The SUI1 domain-containing protein from bacteria presents a chemically mixed site. Its helices place leucine and methionine side chains among acidic, basic and neutral polar groups, and adjoining loops offer exposed backbone. A binder has to cover the nonpolar patches without leaving the polar groups between them unpaired. The binder here is an antibody Fv with a heavy chain (HC) and a light chain (LC), and numbering is sequential along each chain. All structures and binding effects are computed, not measured, and may be mistaken.

Target sequence: MNNSRLVWSSDGGDLRKKRAGGTSTVDESTLQLKVRRLTSGKGRTVIEITGLPRNKSWCKDLASQLKKGLGTGGAYKDDFIEIHGEKLEQVTSMLDDRSLKWKKTGG

Starting Fv: VH: QVQLPESGPRLVKPSETLSLTCSVSGESISSSYVFWTWIRQHPGKGLEWIGNINSGGNTFYSPSLKTRLTISIDTSKNQFYLRLNSATAADTAVYYCARGSPVLIGGIIIGHGMDVWGQGTTVTVSS VL: DIVMTQSPLSLPVTPGEPASISCRSSQSLVDPFGINRLDWYLQKPGQSPQLLIYLASNRFSGVPDRFSGSGSGTYFTLKISRVEAEDVGVYYCMQSRGRPYTFGQGTKVEIK

The two are predicted to dock like this:
Amino acid sequence: MNNSRLVWSSDGGDLRKKRAGGTSTVDESTLQLKVRRLTSGKGRTVIEITGLPRNKSWCKDLASQLKKGLGTGGAYKDDFIEIHGEKLEQVTSMLDDRSLKWKKTGG
Amino acid sequence: QVQLPESGPRLVKPSETLSLTCSVSGESISSSYVFWTWIRQHPGKGLEWIGNINSGGNTFYSPSLKTRLTISIDTSKNQFYLRLNSATAADTAVYYCARGSPVLIGGIIIGHGMDVWGQGTTVTVSS
Amino acid sequence: DIVMTQSPLSLPVTPGEPASISCRSSQSLVDPFGINRLDWYLQKPGQSPQLLIYLASNRFSGVPDRFSGSGSGTYFTLKISRVEAEDVGVYYCMQSRGRPYTFGQGTKVEIK
């Protein structure tokens, strides 16, 4: 097998298209993300991620990956990422698959 | 072509530290979303996942080994390492390193296939 | 830990005949996206393991089409439609639904 980064993708996704402008300066081993399910003032569910590194490019990239992978809305806002919908298990599964440490926090 | 030779002492005395190196060739160990993985196989038995590490140094360890186990990475040497303290005869095994390559569905990582394995190195823990 | 149980543990076969190996997990391997986190590996005599099937049913590149994987939830099957001499070795299923990742005990396939 000749492509060392990619085993297979059913929809044609391809990690060979590395995300340009991502920062390698974040030491991910120091992170412990905090993940919680929230209900907004309008009664809609969001998943909030805090404990982010002080690196806007890294945070925007993570938010983009989550939104694209889950097919849902969300945003990076200063010191948190929010992902719209009842997506707690899906979000934490994606964090695990990226080898990012996280803890569920109370609401 | 990617190769993952393991190296380290073949004989370790009980209570000493078992230390192994996996040297990655043909690819940068800094590859995104790859899990650099240690697996072992006890004599006459099946495979056991030990743990993995990504290029950023994030680790996941088997709970049965966690208190004695360190997996680390040196991106400048393109190597990752296994350190298992307080070795016992139960740690006698063939040790493999492997590349856990990501599988994408819908832009998300769904799993990791261990698509490249080292040749394995036998470590004997004996008094 | 998710326990993976293979059956049979030993499988003598005649060349040209089919073979079937089952793998059962102590809990569902279906992830939040509906995907079964189950892989199959073959360790030929004297060799390192090699990936055959990933995510229950997808053949890895270069794996012959006589190999197929199926199943869902807690029960999975690897089938070899026509066993060849090169197919001897020990077959392992592995789950990646939850850490620690765990393997079945292995199924030794050999020519009788």

Each step is built on and compared with the working design, the best variant so far, which is initially the starting Fv.

In step 1, the HC L104K + LC N58M variant is predicted to engage the target far less strongly than the working design. HC L104, in CDR-H3, packs against target L15, while LC N58 has no stable contact. The variant cannot be placed reliably. A charge beside leucine is a plausible cause, but the substitutions are not separated.

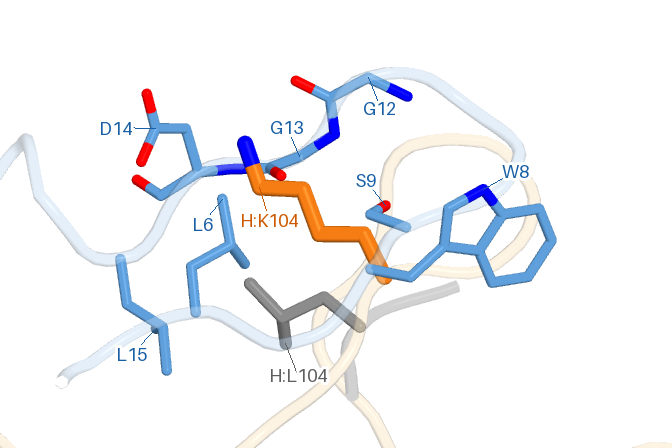
HC L104K overlaid on the earlier pose near target W8 and L15, with the old side chain gray, the new one orange and target residues blue. Here and below, any dashes link polar atoms that lie close in one sampled model; only those that persist from model to model count as bonds in the text.

Step 2, HC I109F: predicted binding deteriorates. The CDR-H3 isoleucine lies against target D97, and the phenylalanine variant has no dependable pose. The rigid ring may fit poorly where a branched aliphatic chain sits.

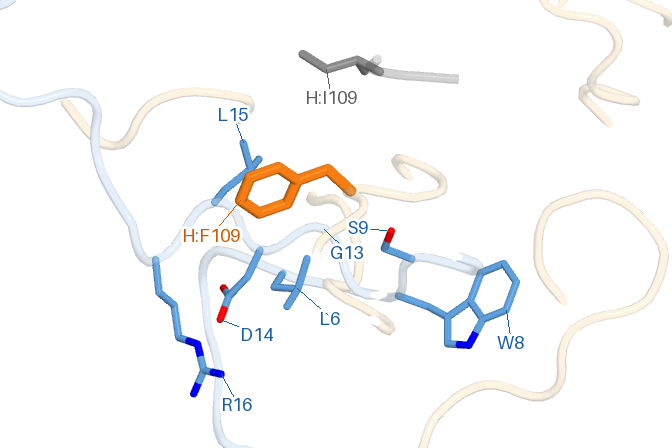
HC I109F overlaid on the earlier pose, with target W8, L15 and R16.

After LC R97Y + LC R99K in step 3, the predicted affinity is much lower. Within CDR-L3, R97 has no persistent contact, whereas R99 hydrogen-bonds to the backbone of target D96. Lysine retains the charge but offers less reach and fewer hydrogen-bonding options. With the new pose uncertain, either substitution could be responsible.

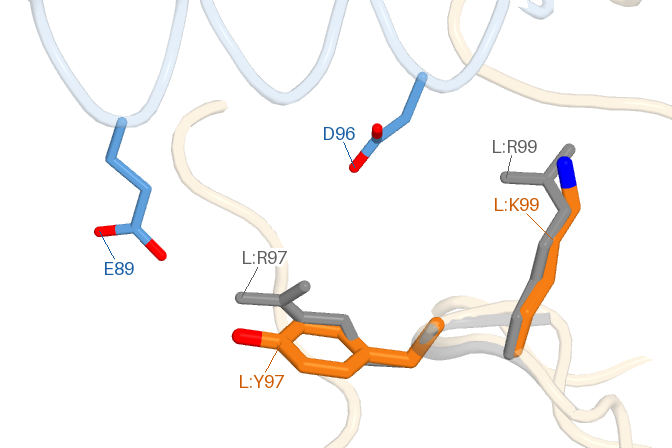
LC R97Y + LC R99K overlaid on the earlier pose, with target E89 and D96.

Modelled affinity following HC P102D, step 4, turns out much lower. The proline rests on target L15, and no reliable pose emerges with aspartate. The substitution puts a carboxylate at a nonpolar contact and removes a backbone constraint from CDR-H3, both plausible costs.

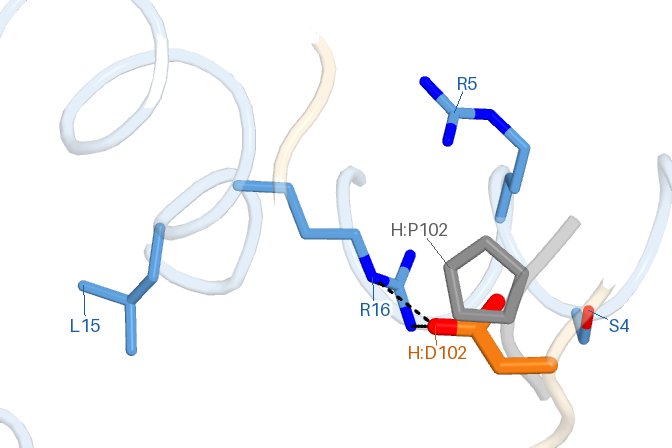
HC P102D with target R5, L15 and R16.

In step 5, the HC G106K + LC Y54L variant is predicted to bind far less strongly. HC G106 only grazes target K68 and G69, and the framework residue LC Y54 packs against target W8. The new pose is unresolved. Lysine near target K68 could be repelled, and leucine gives up an aromatic contact, but neither effect is isolated.

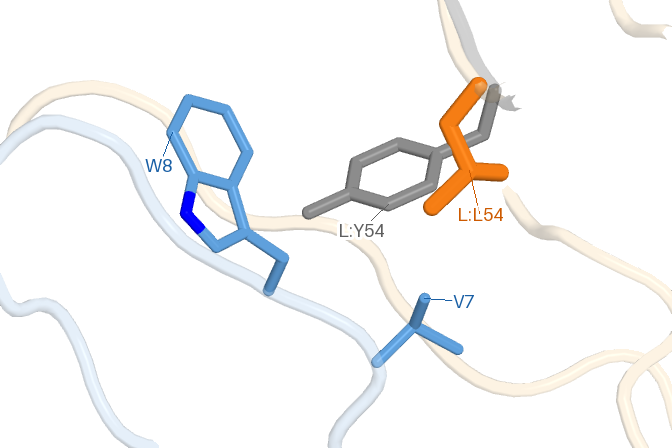
LC Y54L overlaid on the earlier pose, with target V7 and W8.

Step 6, HC F60Y: computed binding weakens. In CDR-H2, phenylalanine packs on target S99, whereas tyrosine packs against and hydrogen-bonds to target D96. The pose shifts, so that HC Y33 loses its hydrogen bond to target Q65 and HC F35 moves from target D97 and S99 to D96. The new bond apparently does not repay this rearrangement.

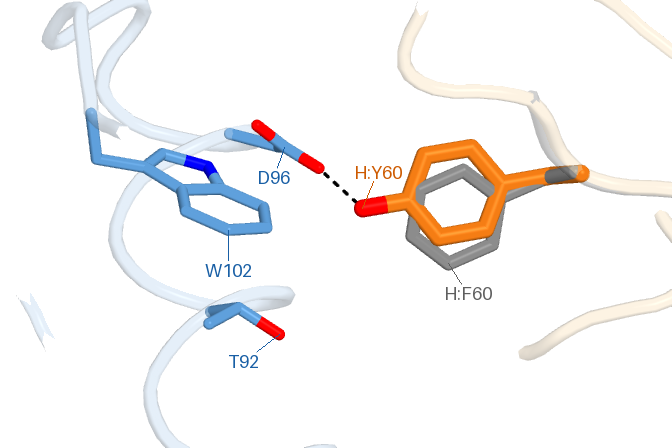
HC F60Y with target T92, D96 and W102, the old binder overlaid on the new pose.

After HC F60Y + HC G113N in step 7, the expected affinity is much lower. No trustworthy pose remains to show the tyrosine's contacts. HC G113 has no steady target contact, yet the loss exceeds that from HC F60Y alone, suggesting that asparagine adds a penalty, perhaps by altering the shape of CDR-H3.

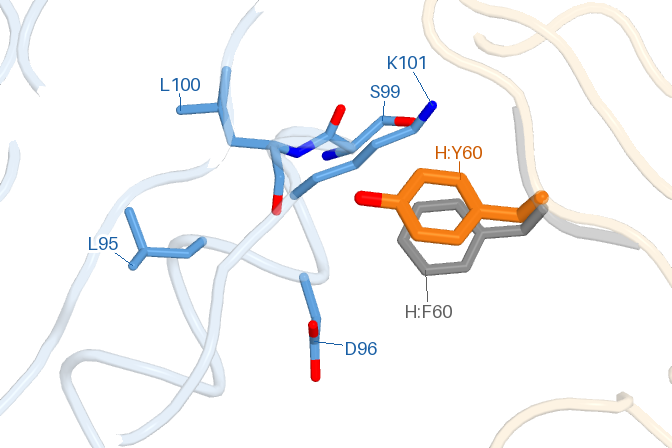
HC F60Y overlaid on the earlier pose, with target D96, S99 and K101.

Predicted affinity following HC Y33E, step 8, falls sharply. This CDR-H1 tyrosine packs against target L15 and R98 and hydrogen-bonds to target Q65. The glutamate variant has no well-defined pose. A carboxylate probably cannot replace the ring's packing, and it may be repelled by nearby target D61.

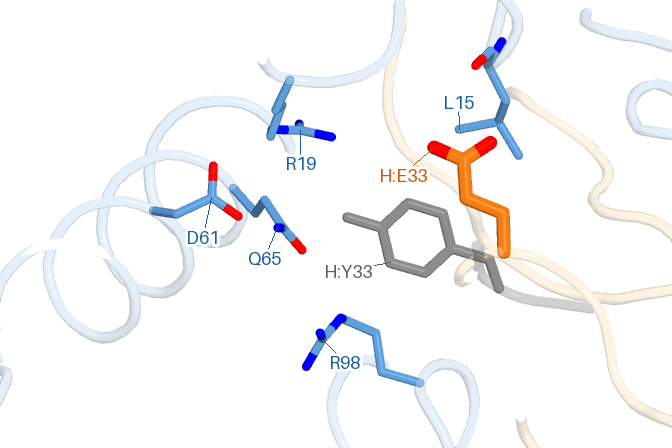
HC Y33E overlaid on the earlier pose, with target L15, D61, Q65 and R98.

In step 9, the HC N58I + HC P102W variant engages the target far less strongly in the model. HC N58, in CDR-H2, contacts target E28 and S99 and hydrogen-bonds to the S99 backbone, which an isoleucine side chain cannot do. Tryptophan puts a much larger group where proline meets target L15. The pose is indeterminate, and either substitution may contribute.

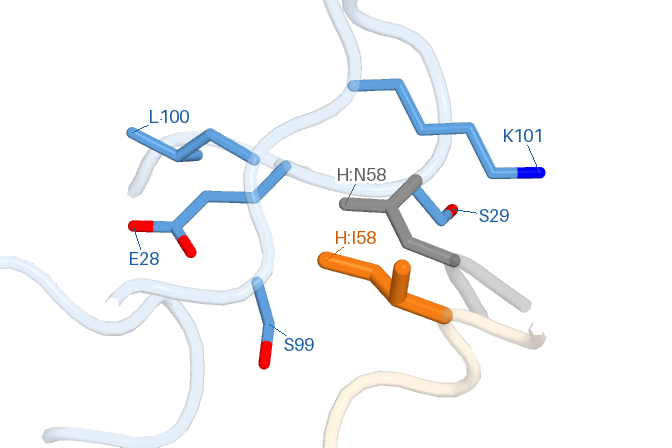
HC N58I with target E28, S99 and K101.

Step 10, HC F35L: predicted binding improves greatly. The CDR-H1 phenylalanine packs against target D97 and S99, while leucine only brushes S99. The pose shifts: the HC G111 backbone gains a hydrogen bond to target D97 and HC L104 reaches target S9, although HC N54 loses its bond to the target R98 backbone and HC N58 its packing on S99. The smaller side chain may let the Fv settle more favorably against this polar stretch. This variant becomes the working design.

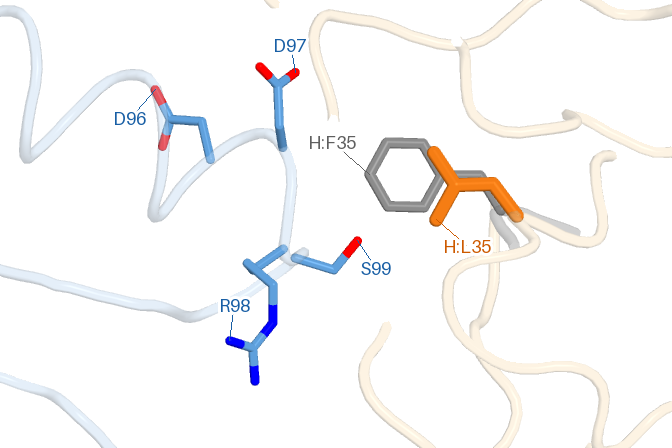
HC F35L with target D96, D97, R98 and S99.

After HC S31E + HC N58S in step 11, the computed affinity is higher. HC S31, in CDR-H1, packs on target R16, but glutamate holds no steady contact. Serine at HC 58 keeps the hydrogen bond to the target S99 backbone and packs on target E28 in place of K101. Elsewhere, LC R99 gains a salt bridge to target D96, and HC D115 leaves target W8. The salt bridge may account for the gain, though neither substitution can be credited alone. Both are carried forward.

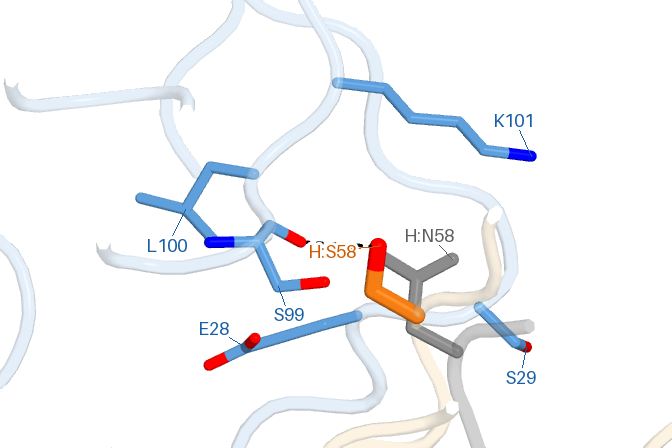
HC N58S with target E28, S99 and K101.

Predicted affinity following HC I110L, step 12, turns out essentially unchanged. Both isomers make only glancing contact with target D97, so side-chain branching seems to matter little at this CDR-H3 position. The isoleucine stays.

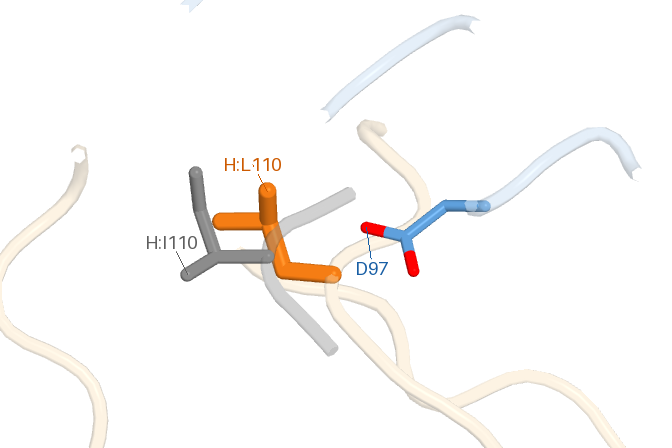
HC I110L with target D97.

In step 13, the HC S101K + HC I105L variant is predicted to bind about as strongly as the working design. HC S101 scarcely meets target V7, and HC I105 has no stable contact. Lysine packs on target W8 and hydrogen-bonds to S10, while leucine reaches target L6. In the shifted pose, CDR-H3 also forms backbone hydrogen bonds with target V7 and S9. The added contacts do not explain the flat result, and neither substitution is kept.

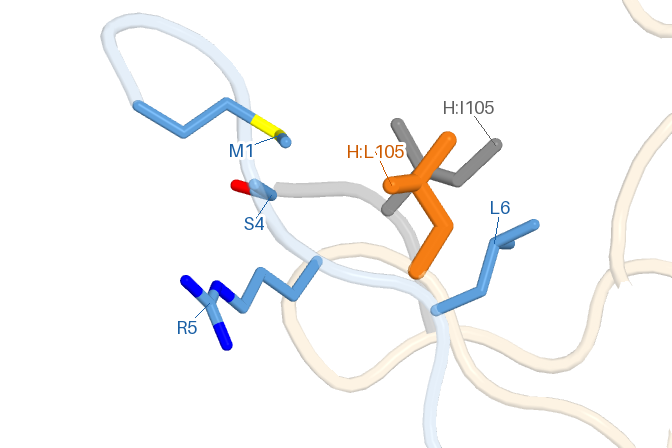
HC I105L with target R5 and L6.

Step 14, HC L104I + LC P32F: modelled binding deteriorates. HC L104 by now only skims target L15, whereas isoleucine packs on target V7 and L15. In CDR-L1, proline packs on target E89, Q90 and S93, and phenylalanine loses the S93 contact. A poorer fit on that helix may outweigh the added packing, but the effects are confounded.

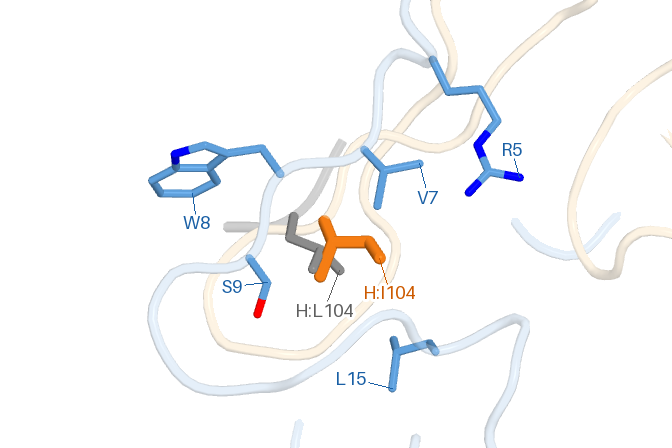
HC L104I with target V7, W8 and L15.

After LC Y54P + LC F60W in step 15, the predicted affinity is much lower. Neither original residue contacts the target steadily in the working design. Proline adds no contact, and tryptophan, in CDR-L2, reaches target L6. The pose shifts: HC T59 and HC F60 lose their hold on target K101, and HC S58 trades packing on target E28 for a hydrogen bond to its backbone. Distortion of the framework by proline is one possible cause.

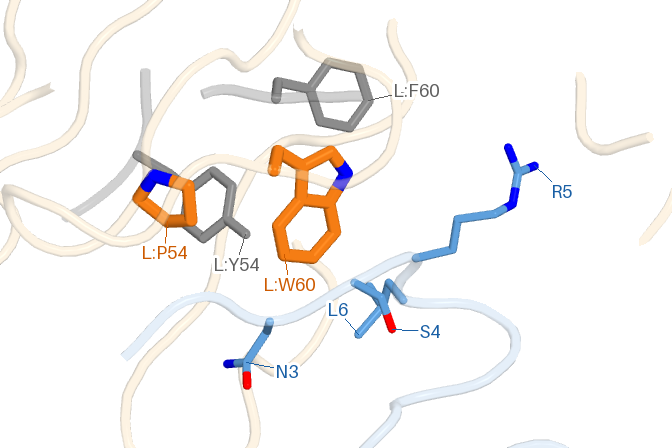
LC Y54P + LC F60W with target S4, R5 and L6.

Expected affinity following HC G56F + LC F60L, step 16, turns out much lower. HC G56 pairs its backbone with those of target E28 and S29. Phenylalanine packs on E28 but loses these hydrogen bonds, while the LC leucine gains a contact with target W8. The pairing may require glycine's small size and flexibility, although that substitution is not tested alone.

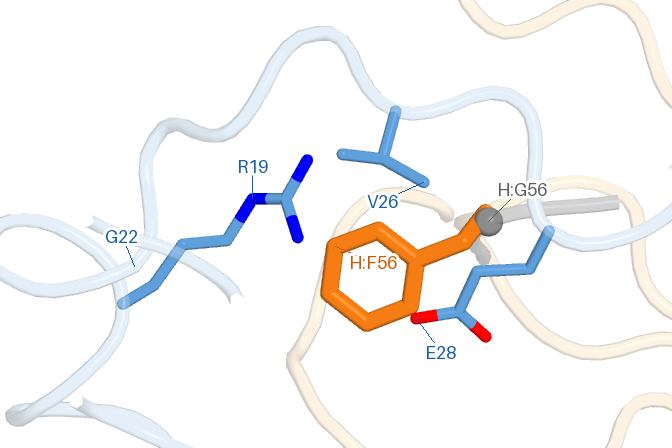
HC G56F with target V26 and E28.

In step 17, the HC D115E variant is predicted to engage the target about as strongly as the working design. The CDR-H3 aspartate has no lasting contact, and the longer glutamate reaches target L6. This peripheral packing appears to add little and is not adopted.

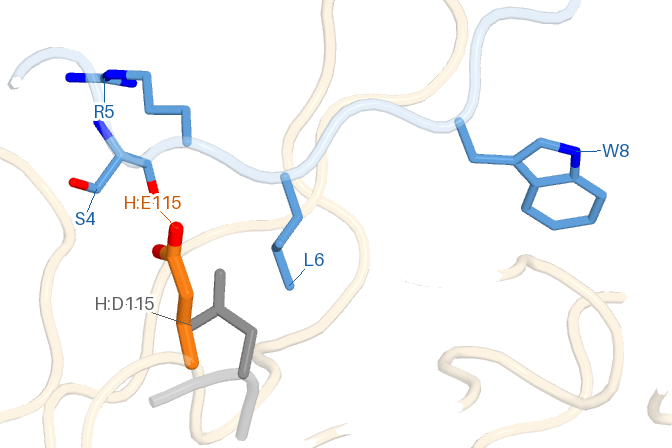
HC D115E with target R5, L6 and W8.

The best design is that of step 11, carrying HC S31E + HC F35L + HC N58S. It has a confidently modelled interface and is predicted to bind far better than the starting Fv.

Final Fv: VH: QVQLPESGPRLVKPSETLSLTCSVSGESISESYVLWTWIRQHPGKGLEWIGNINSGGSTFYSPSLKTRLTISIDTSKNQFYLRLNSATAADTAVYYCARGSPVLIGGIIIGHGMDVWGQGTTVTVSS VL: DIVMTQSPLSLPVTPGEPASISCRSSQSLVDPFGINRLDWYLQKPGQSPQLLIYLASNRFSGVPDRFSGSGSGTYFTLKISRVEAEDVGVYYCMQSRGRPYTFGQGTKVEIK

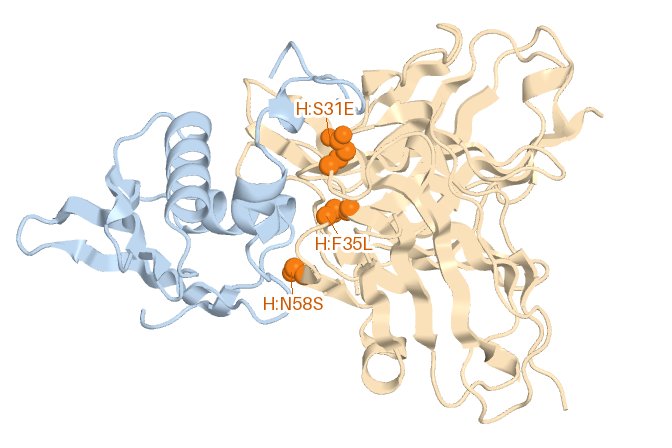
The final complex, with the target pale blue, the binder pale orange and side chains that differ from the start as orange spheres.

The predictions favor a binder that surrounds target D96 to K101 with polar partners and limited bulk. LC R37 and LC R99 form salt bridges with target D97 and D96, respectively, and HC H112 and the HC G111 backbone also meet D97. Leucine is preferred to phenylalanine at HC 35, and phenylalanine to tyrosine at HC 60. In CDR-H2, the favored design has glycine at HC 56 for backbone pairing with target E28 and S29, and a small polar residue at HC 58 to bond with the target S99 backbone.

Packing completes the interface. HC Y33 covers target L15, K18 and R98 while hydrogen-bonding to D61. HC I108 and LC F33, neither of them varied, meet target M94, and the compact LC P32 lies on target E89, Q90 and S93. The predictions disfavor acidic residues at HC 33 and HC 102, phenylalanine at HC 109 and, less certainly, bulk at HC 56 or proline at LC 54. Extra contacts with target L6 to S10 bring no predicted gain on their own, so the predictions favor preserving the central polar network over enlarging the interface.